The binder covered a patch of the YjbR protein from Actinomycetes where strands, bearing several arginines and aromatic side chains, met loops containing tryptophans and glycines.

Target sequence: MPDRPDVPPALVERLRGLLRFPECHEEDAWTGVRWRVRKATVAHVFGGEDQLFRVTFRAEPQEVRAFEHLGHPYFRAGWGVDAVGVVLDGGTDWDEMAELLTDSYCIQAPRQLADAVDRPEPAG

Starting sequence of the 67-residue minibinder: GPFSKREIELLEKLDKDFDLEKIDENMDKFSPAGQKMLKRMLKYIAALPYEEAKKEFKKFLESVKNQ

The predicted pose of the binder on its target:
Amino acid sequence: MPDRPDVPPALVERLRGLLRFPECHEEDAWTGVRWRVRKATVAHVFGGEDQLFRVTFRAEPQEVRAFEHLGHPYFRAGWGVDAVGVVLDGGTDWDEMAELLTDSYCIQAPRQLADAVDRPEPAG
Amino acid sequence: GPFSKREIELLEKLDKDFDLEKIDENMDKFSPAGQKMLKRMLKYIAALPYEEAKKEFKKFLESVKNQ
Repeated sequence: MPDRPDVPPALVERLRGLLRFPECHEEDAWTGVRWRVRKATVAHVFGGEDQLFRVTFRAEPQEVRAFEHLGHPYFRAGWGVDAVGVVLDGGTDWDEMAELLTDSYCIQAPRQLADAVDRPEPAG
Repeated sequence: GPFSKREIELLEKLDKDFDLEKIDENMDKFSPAGQKMLKRMLKYIAALPYEEAKKEFKKFLESVKNQ
């Protein structure tokens, strides 16, 4: 089989732009690419062989259940009990994705970092 | 099979509280051959919804336990 990247570089670049949070670092994972704050995973993008790319992220428990109920493109991901995945395609709502990834960061990050993102300082 | 008894015990612990991130965090505790087999299986199950991924991991575990 041809040796192909797990995730297209353009997709990783798009997600990187949405994950520019304090102390949030991009790294290669066992498959695909993930972003972590300290040791907590905020997002993970993977897929490739079936041309279905997915991003997973954390959500509040009732939100996870709501996404799972809605079904495709959402699914409950295998990152314990509080992870959601989205199958990415040409119809992906990237404004919504930005909000969901920000929410994931705020769940995973230490409180002080999360508060800075959730409540930015007023303009001086 | 490709997993020692101690490695099978580790897989059983990981199955008890299924979480792909915990499996990844423990990857270096397996032999290179075990890591290769496990990574291939995990790449497949990461694409599945949680309940299906959990069931497939358990099937994998039972397969490697059965001789």

All structures and binding effects described here were computed, not measured. Each variant was built from, and compared with, the best design so far, called the parent.

## Variant 1

Scoring D to T at position 19 and D to E at position 24 suggested better binding. The starting design had no reliable placement on the target, but this variant did. Its loop residue T19 rested against target G80 and V81. In helix 2, E24 lay against target W30, hydrogen-bonded to its backbone and formed a salt bridge with target R34. Threonine's methyl group and glutamate's longer reach may both have helped. This became the parent.

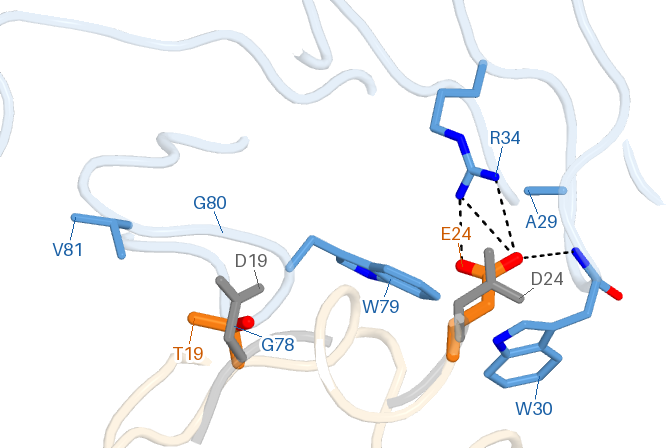
D to T at position 19 and D to E at position 24, with old side chains gray, new ones orange and target residues, including W30, R34, G80 and V81, blue. Throughout, dashed lines are the polar contacts of just the one model drawn; the text follows the consensus of the predictions, so the two can differ.

## Variant 2

The predicted interaction suffered with E to D at position 21, in helix 2. The parent's E21 had paired with target R36 and R58, hydrogen-bonded to target T41 and held target W79 through packing and a backbone hydrogen bond. The variant could not be placed confidently, perhaps because the shorter acid reached those arginines less easily in this parent. It was dropped.

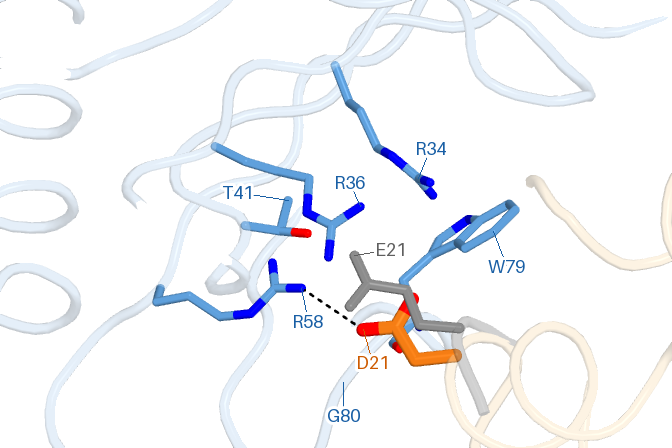
E to D at position 21, with target R36, T41, R58 and W79.

## Variant 3

In the predictions, E to M at position 24, Y to F at position 50 and E to A at position 51 seemed to hurt binding. No dependable complex emerged. Methionine could not replace E24's salt bridge to target R34, while the other substitutions removed a hydroxyl and a charge from helix 4, beside target R76. The parent stayed.

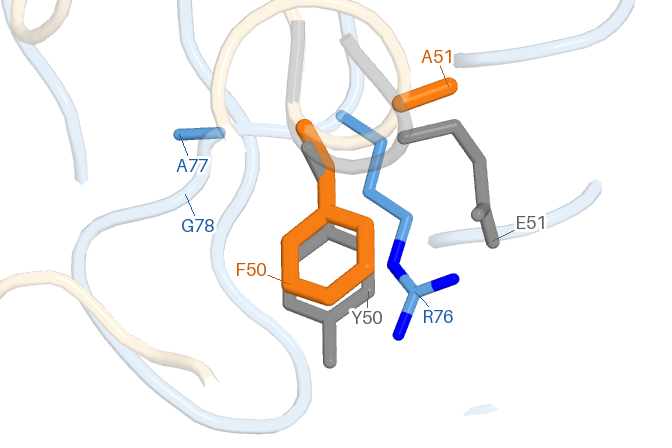
Y to F at position 50 and E to A at position 51, with target R76, A77 and G78.

## Variant 4

Modelling R to E at position 6 and N to S at position 26 suggested far poorer binding, and the variant's placement was uncertain. Neither original residue, in helices 1 and 2 respectively, had steadily touched the target, so contacts did not explain the loss. Neither substitution was kept.

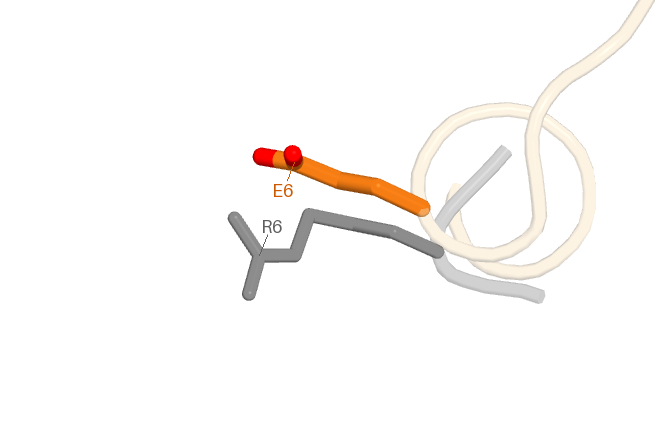
R to E at position 6, with no target residue close enough to draw.

## Variant 5

The computed interaction suffered badly with F to M at position 18, L to Y at position 20, E to R at position 24 and L to V at position 48. No binding arrangement was convincing. The parent's loop residues F18 and L48 had only grazed the target, whereas L20, in helix 2, had nestled against target G78 and W79. Tyrosine may have crowded that site, and arginine may have repelled target R34. The set was discarded.

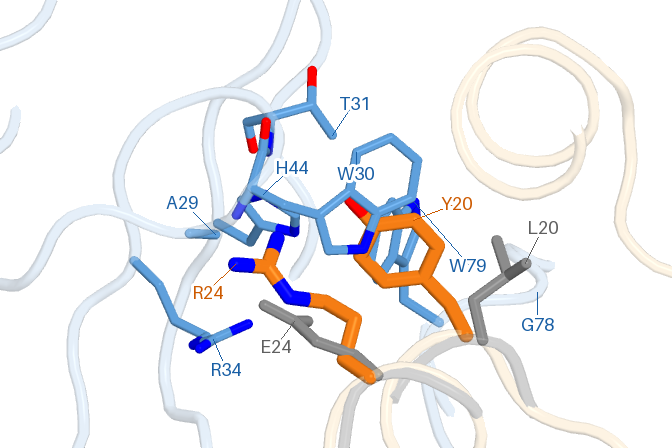
L to Y at position 20 and E to R at position 24, laid onto the parent's pose beside target W30, R34, G78 and W79.

## Variant 6

Together, E to D at position 21, E to D at position 25, A to G at position 47 and L to F at position 48 seemed to help predicted binding. In helix 2, D21 kept the contacts with target T41, R58 and W79 but gave up R36. Binder D25 bridged target R34 and R36, where E25 had reached only R36.

In the binder's loop, G47 traded alanine's packing against target R54 for glancing contacts, and F48 remained peripheral. Nearby, binder A46 settled against target F46. Since D21 alone had been unfavorable, its companions apparently compensated, perhaps by sharing the arginines differently. All four were carried forward.

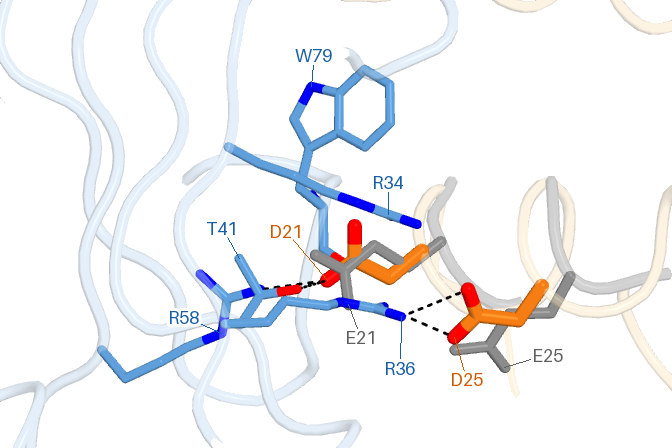
E to D at positions 21 and 25, with target R34, R36, T41, R58 and W79.

## Variant 7

Scoring D to E at position 17, Q to R at position 35 and M to F at position 41 suggested better binding. Positions 17, in a loop, and 41, in helix 3, made no lasting target contact before or after. R35, also in helix 3, newly lay against target W30, whose aromatic ring suits a flat, positively charged group.

Elsewhere, target R34 switched its salt bridge from binder E24 to D21, E24 hydrogen-bonded to the backbone of target T31, and binder Y44 met target E49. No substitution could be credited alone, and all three entered the parent.

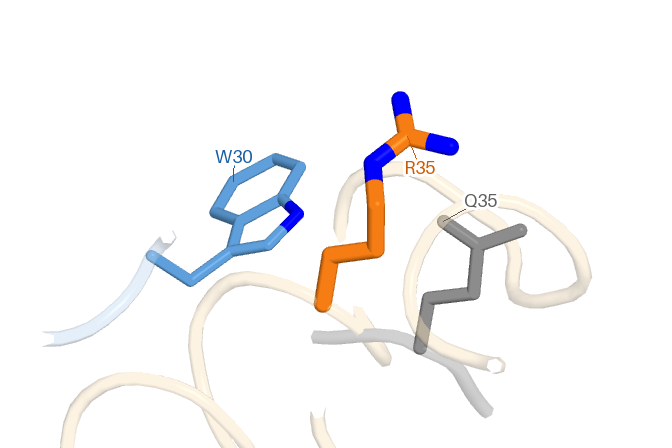
Q to R at position 35, with target W30.

## Variant 8

The predicted interaction was essentially unaffected by G to A at position 34, in helix 3. Neither residue steadily touched the target. The salt bridge between binder D21 and target R34 disappeared, suggesting that it was dispensable. The parent kept glycine.

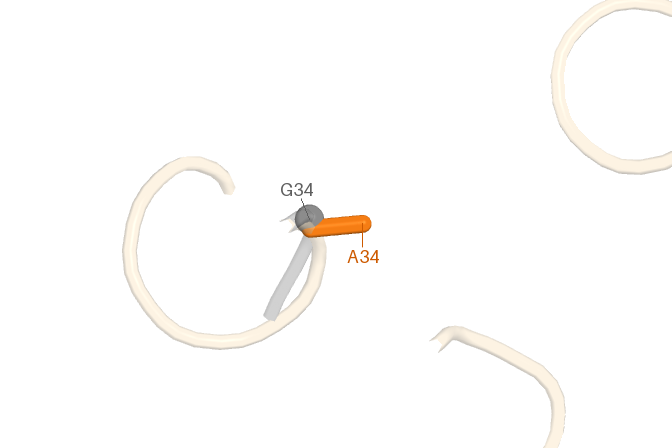
G to A at position 34, with no target residue close enough to draw.

## Variant 9

The combination of L to I at position 20, M to F at position 27, P to W at position 49 and Y to Q at position 50 seemed to hurt predicted binding greatly. Binder F27, in helix 2, still met target W30, and loop residue W49 added packing. However, I20, D21 and Q50 lacked the parent's backbone hydrogen bonds to target G78, W79 and R76, respectively. Extra aromatic surface apparently could not make up for that pairing, and the parent stayed.

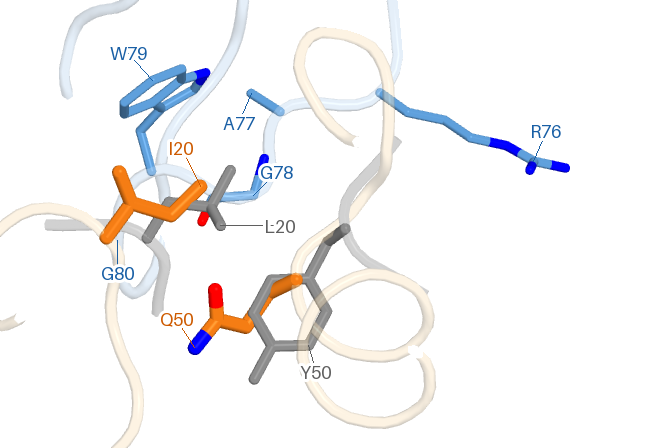
Y to Q at position 50 and L to I at position 20, with target R76 through G80.

## Variant 10

Modelling I to L at position 8, T to D at position 19 and L to A at position 20 suggested much poorer binding, with no trustworthy placement. Binder I8, in helix 1, had made no steady contact. The other substitutions put a charge where T19 had met target G80 and V81, and trimmed the side chain covering target G78 and W79. Either could have been costly, and none of the three was kept.

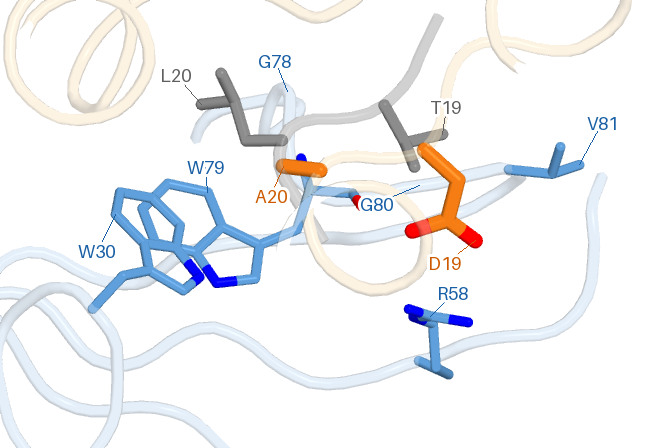
T to D at position 19 and L to A at position 20, with target G78 through V81.

## Variant 11

The computed interaction suffered severely with F to N at position 18, L to A at position 20 and E to L at position 24. Binder N18 gained hydrogen bonds to target W79 and G80, but A20 lost target G78 and only brushed W79. Binder L24 kept its packing without glutamate's hydrogen bonds to target W30 and T31, and binder D21 let go of target W79. These losses presumably outweighed the gains, and the variant was dropped.

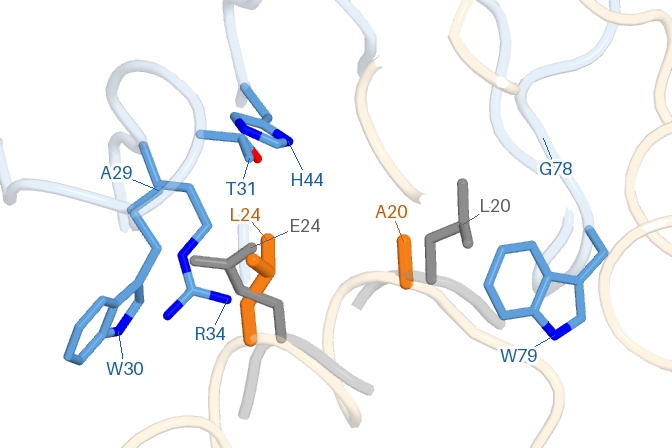
E to L at position 24 and L to A at position 20, with target W30, T31, G78 and W79.

## Variant 12

In the predictions, E to L at position 24, D to Y at position 28 and K to R at position 43 seemed to hurt binding sharply. In helix 2, L24 still lay against target A29 and W30, while Y28, like D28, only skimmed W30. In helix 3, R43 gained a salt bridge to target D6. Yet binder T19 lost target V81, L20 its backbone bond to target G78, and D21 its bridge to target R58, suggesting that this segment had shifted. The parent was retained.

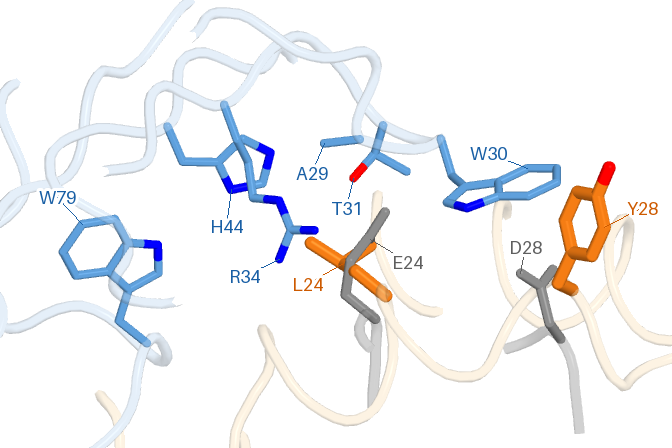
E to L at position 24 and D to Y at position 28, with target A29, W30 and R34.

## Variant 13

Scoring P to Y at position 49 and Y to A at position 50 suggested far poorer binding. Binder Y49 leaned on target F75, but A50 lost tyrosine's packing and backbone bond with target R76. Binder L20 and D21 also lost their backbone bonds to the target. A ring one position earlier apparently could not stand in for Y50, and both substitutions were discarded.

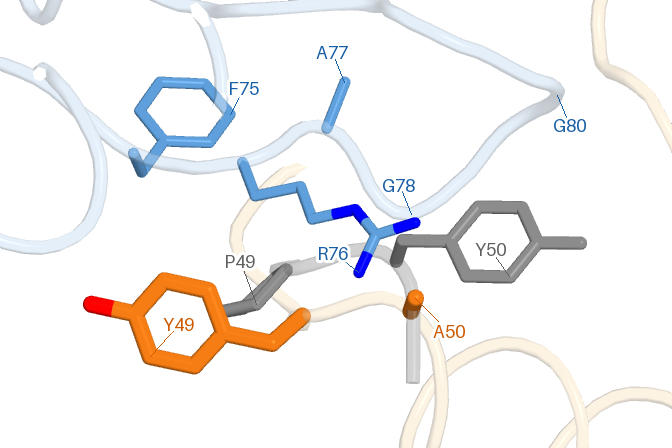
Y to A at position 50 and P to Y at position 49, with target F75, R76 and G78.

## Variant 14

The predicted interaction benefited from K to E at position 36, in helix 3. Neither residue made a stable target contact, and binder Y44 lost its packing against target E49, so contacts did not explain the gain. A more negative binder may have suited this arginine-rich surface. This became the parent.

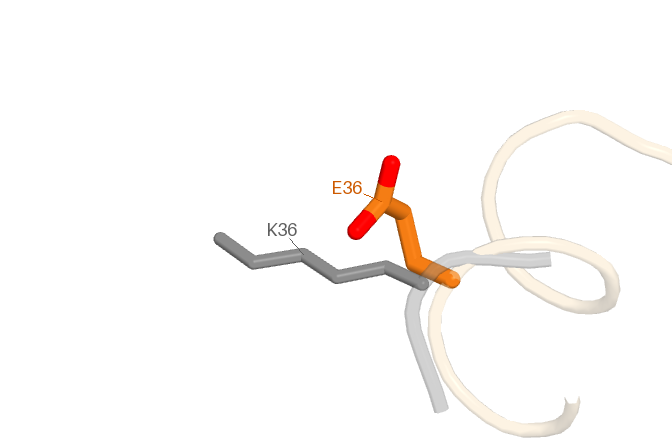
K to E at position 36, with no target residue close enough to draw.

## Variant 15

On its own, L to E at position 20 seemed to hurt predicted binding greatly. Glutamate hydrogen-bonded to target H44 and still touched target W79, but lost leucine's packing and backbone bond with target G78. Binder D21 and A46 also lost contacts with target W79. The site appeared to need leucine's nonpolar bulk, which the parent kept.

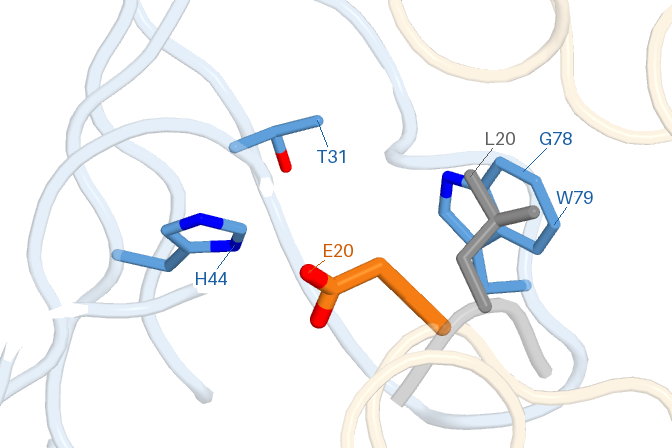
L to E at position 20, with target H44, G78 and W79.

## Variant 16

The modelled interaction suffered heavily with E to D at position 24, D to E at position 25, M to F at position 27 and F to I at position 48. The variant could not be positioned reliably. The parent's E24 and M27 had contacted target W30, D25 had bridged target R34 and R36, and F48 had touched only lightly. Charge was unchanged, so side-chain length or shape probably mattered. The set was dropped.

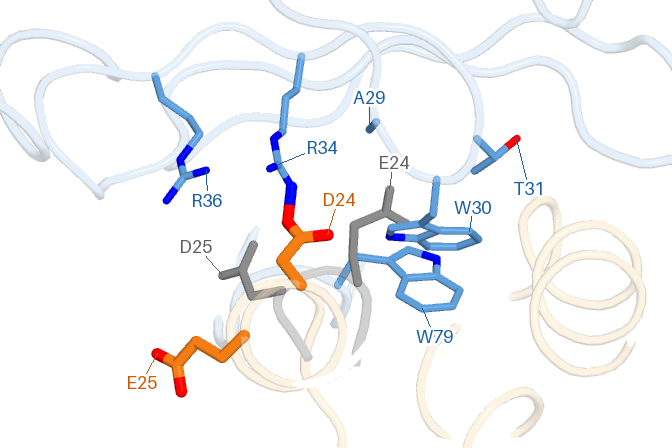
E to D at position 24 and D to E at position 25, with target W30, R34 and R36.

## Variant 17

Together, E to Q at position 24, P to I at position 49 and Y to R at position 50 seemed to hurt predicted binding severely. Binder Q24 reproduced glutamate's contacts with target A29 and W30, while I49 had no steady partner. Binder R50 kept target G78 but lost A77 and R76, including the backbone bond. Repulsion from target R76 was plausible, though losing the charge at position 24 may also have counted. The parent stayed.

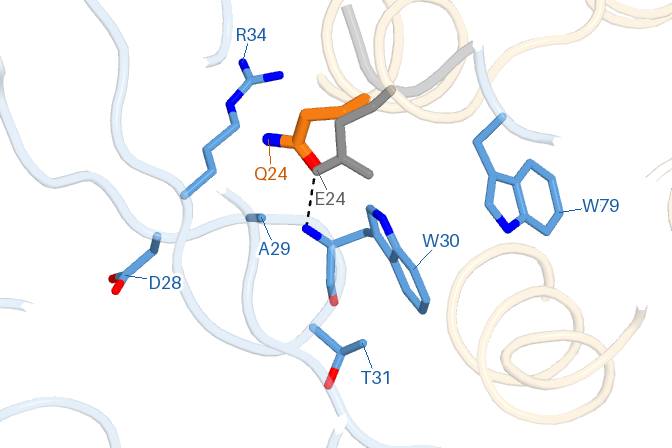
E to Q at position 24, with target A29, W30 and R34.

## What the predictions favored

The best design was variant 14, which combined its substitution with those from variants 1, 6 and 7. It had a confidently modelled interface and was predicted to bind far better than the start.

Final sequence: GPFSKREIELLEKLDKEFTLDKIEDNMDKFSPAGREMLKRFLKYIAGFPYEEAKKEFKKFLESVKNQ

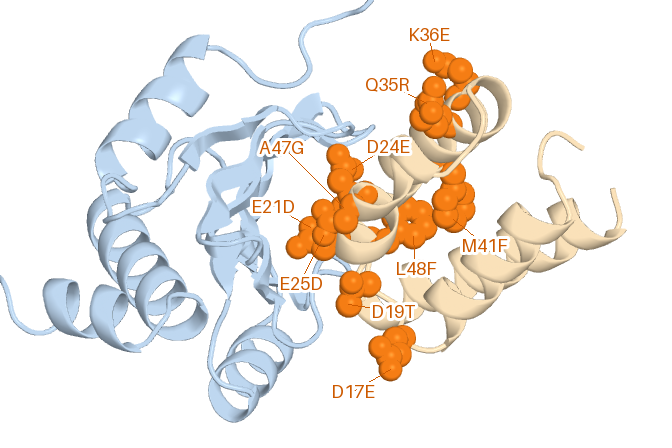
The whole final complex, with the target pale blue, the binder pale orange and side chains that differ from the start as orange spheres.

The predictions favored a binder that paired its backbone with target R76, G78 and W79, here through Y50, L20 and D21, supported by small residues at binder positions 19 (threonine) and 46 (alanine). The clearest side-chain preference was for nonpolar leucine at position 20. Every replacement of binder Y50 or E24 also fared worse, although always alongside other substitutions.

Around target W30, the favored design offered glutamate at position 24 for hydrogen bonding, with the long side chains of M27, R35 and K39 for packing. Binder acids D21, D25 and E51 met the target's arginines, and binder K43 met target D6. Aspartate at position 21 was favored only in combination, while glutamate at position 36 helped without steady contact.

The predictions argued against shrinking or charging position 20, removing the tyrosine at position 50, placing positive residues beside the target's arginines, and gaining peripheral contacts at the expense of the backbone pairing.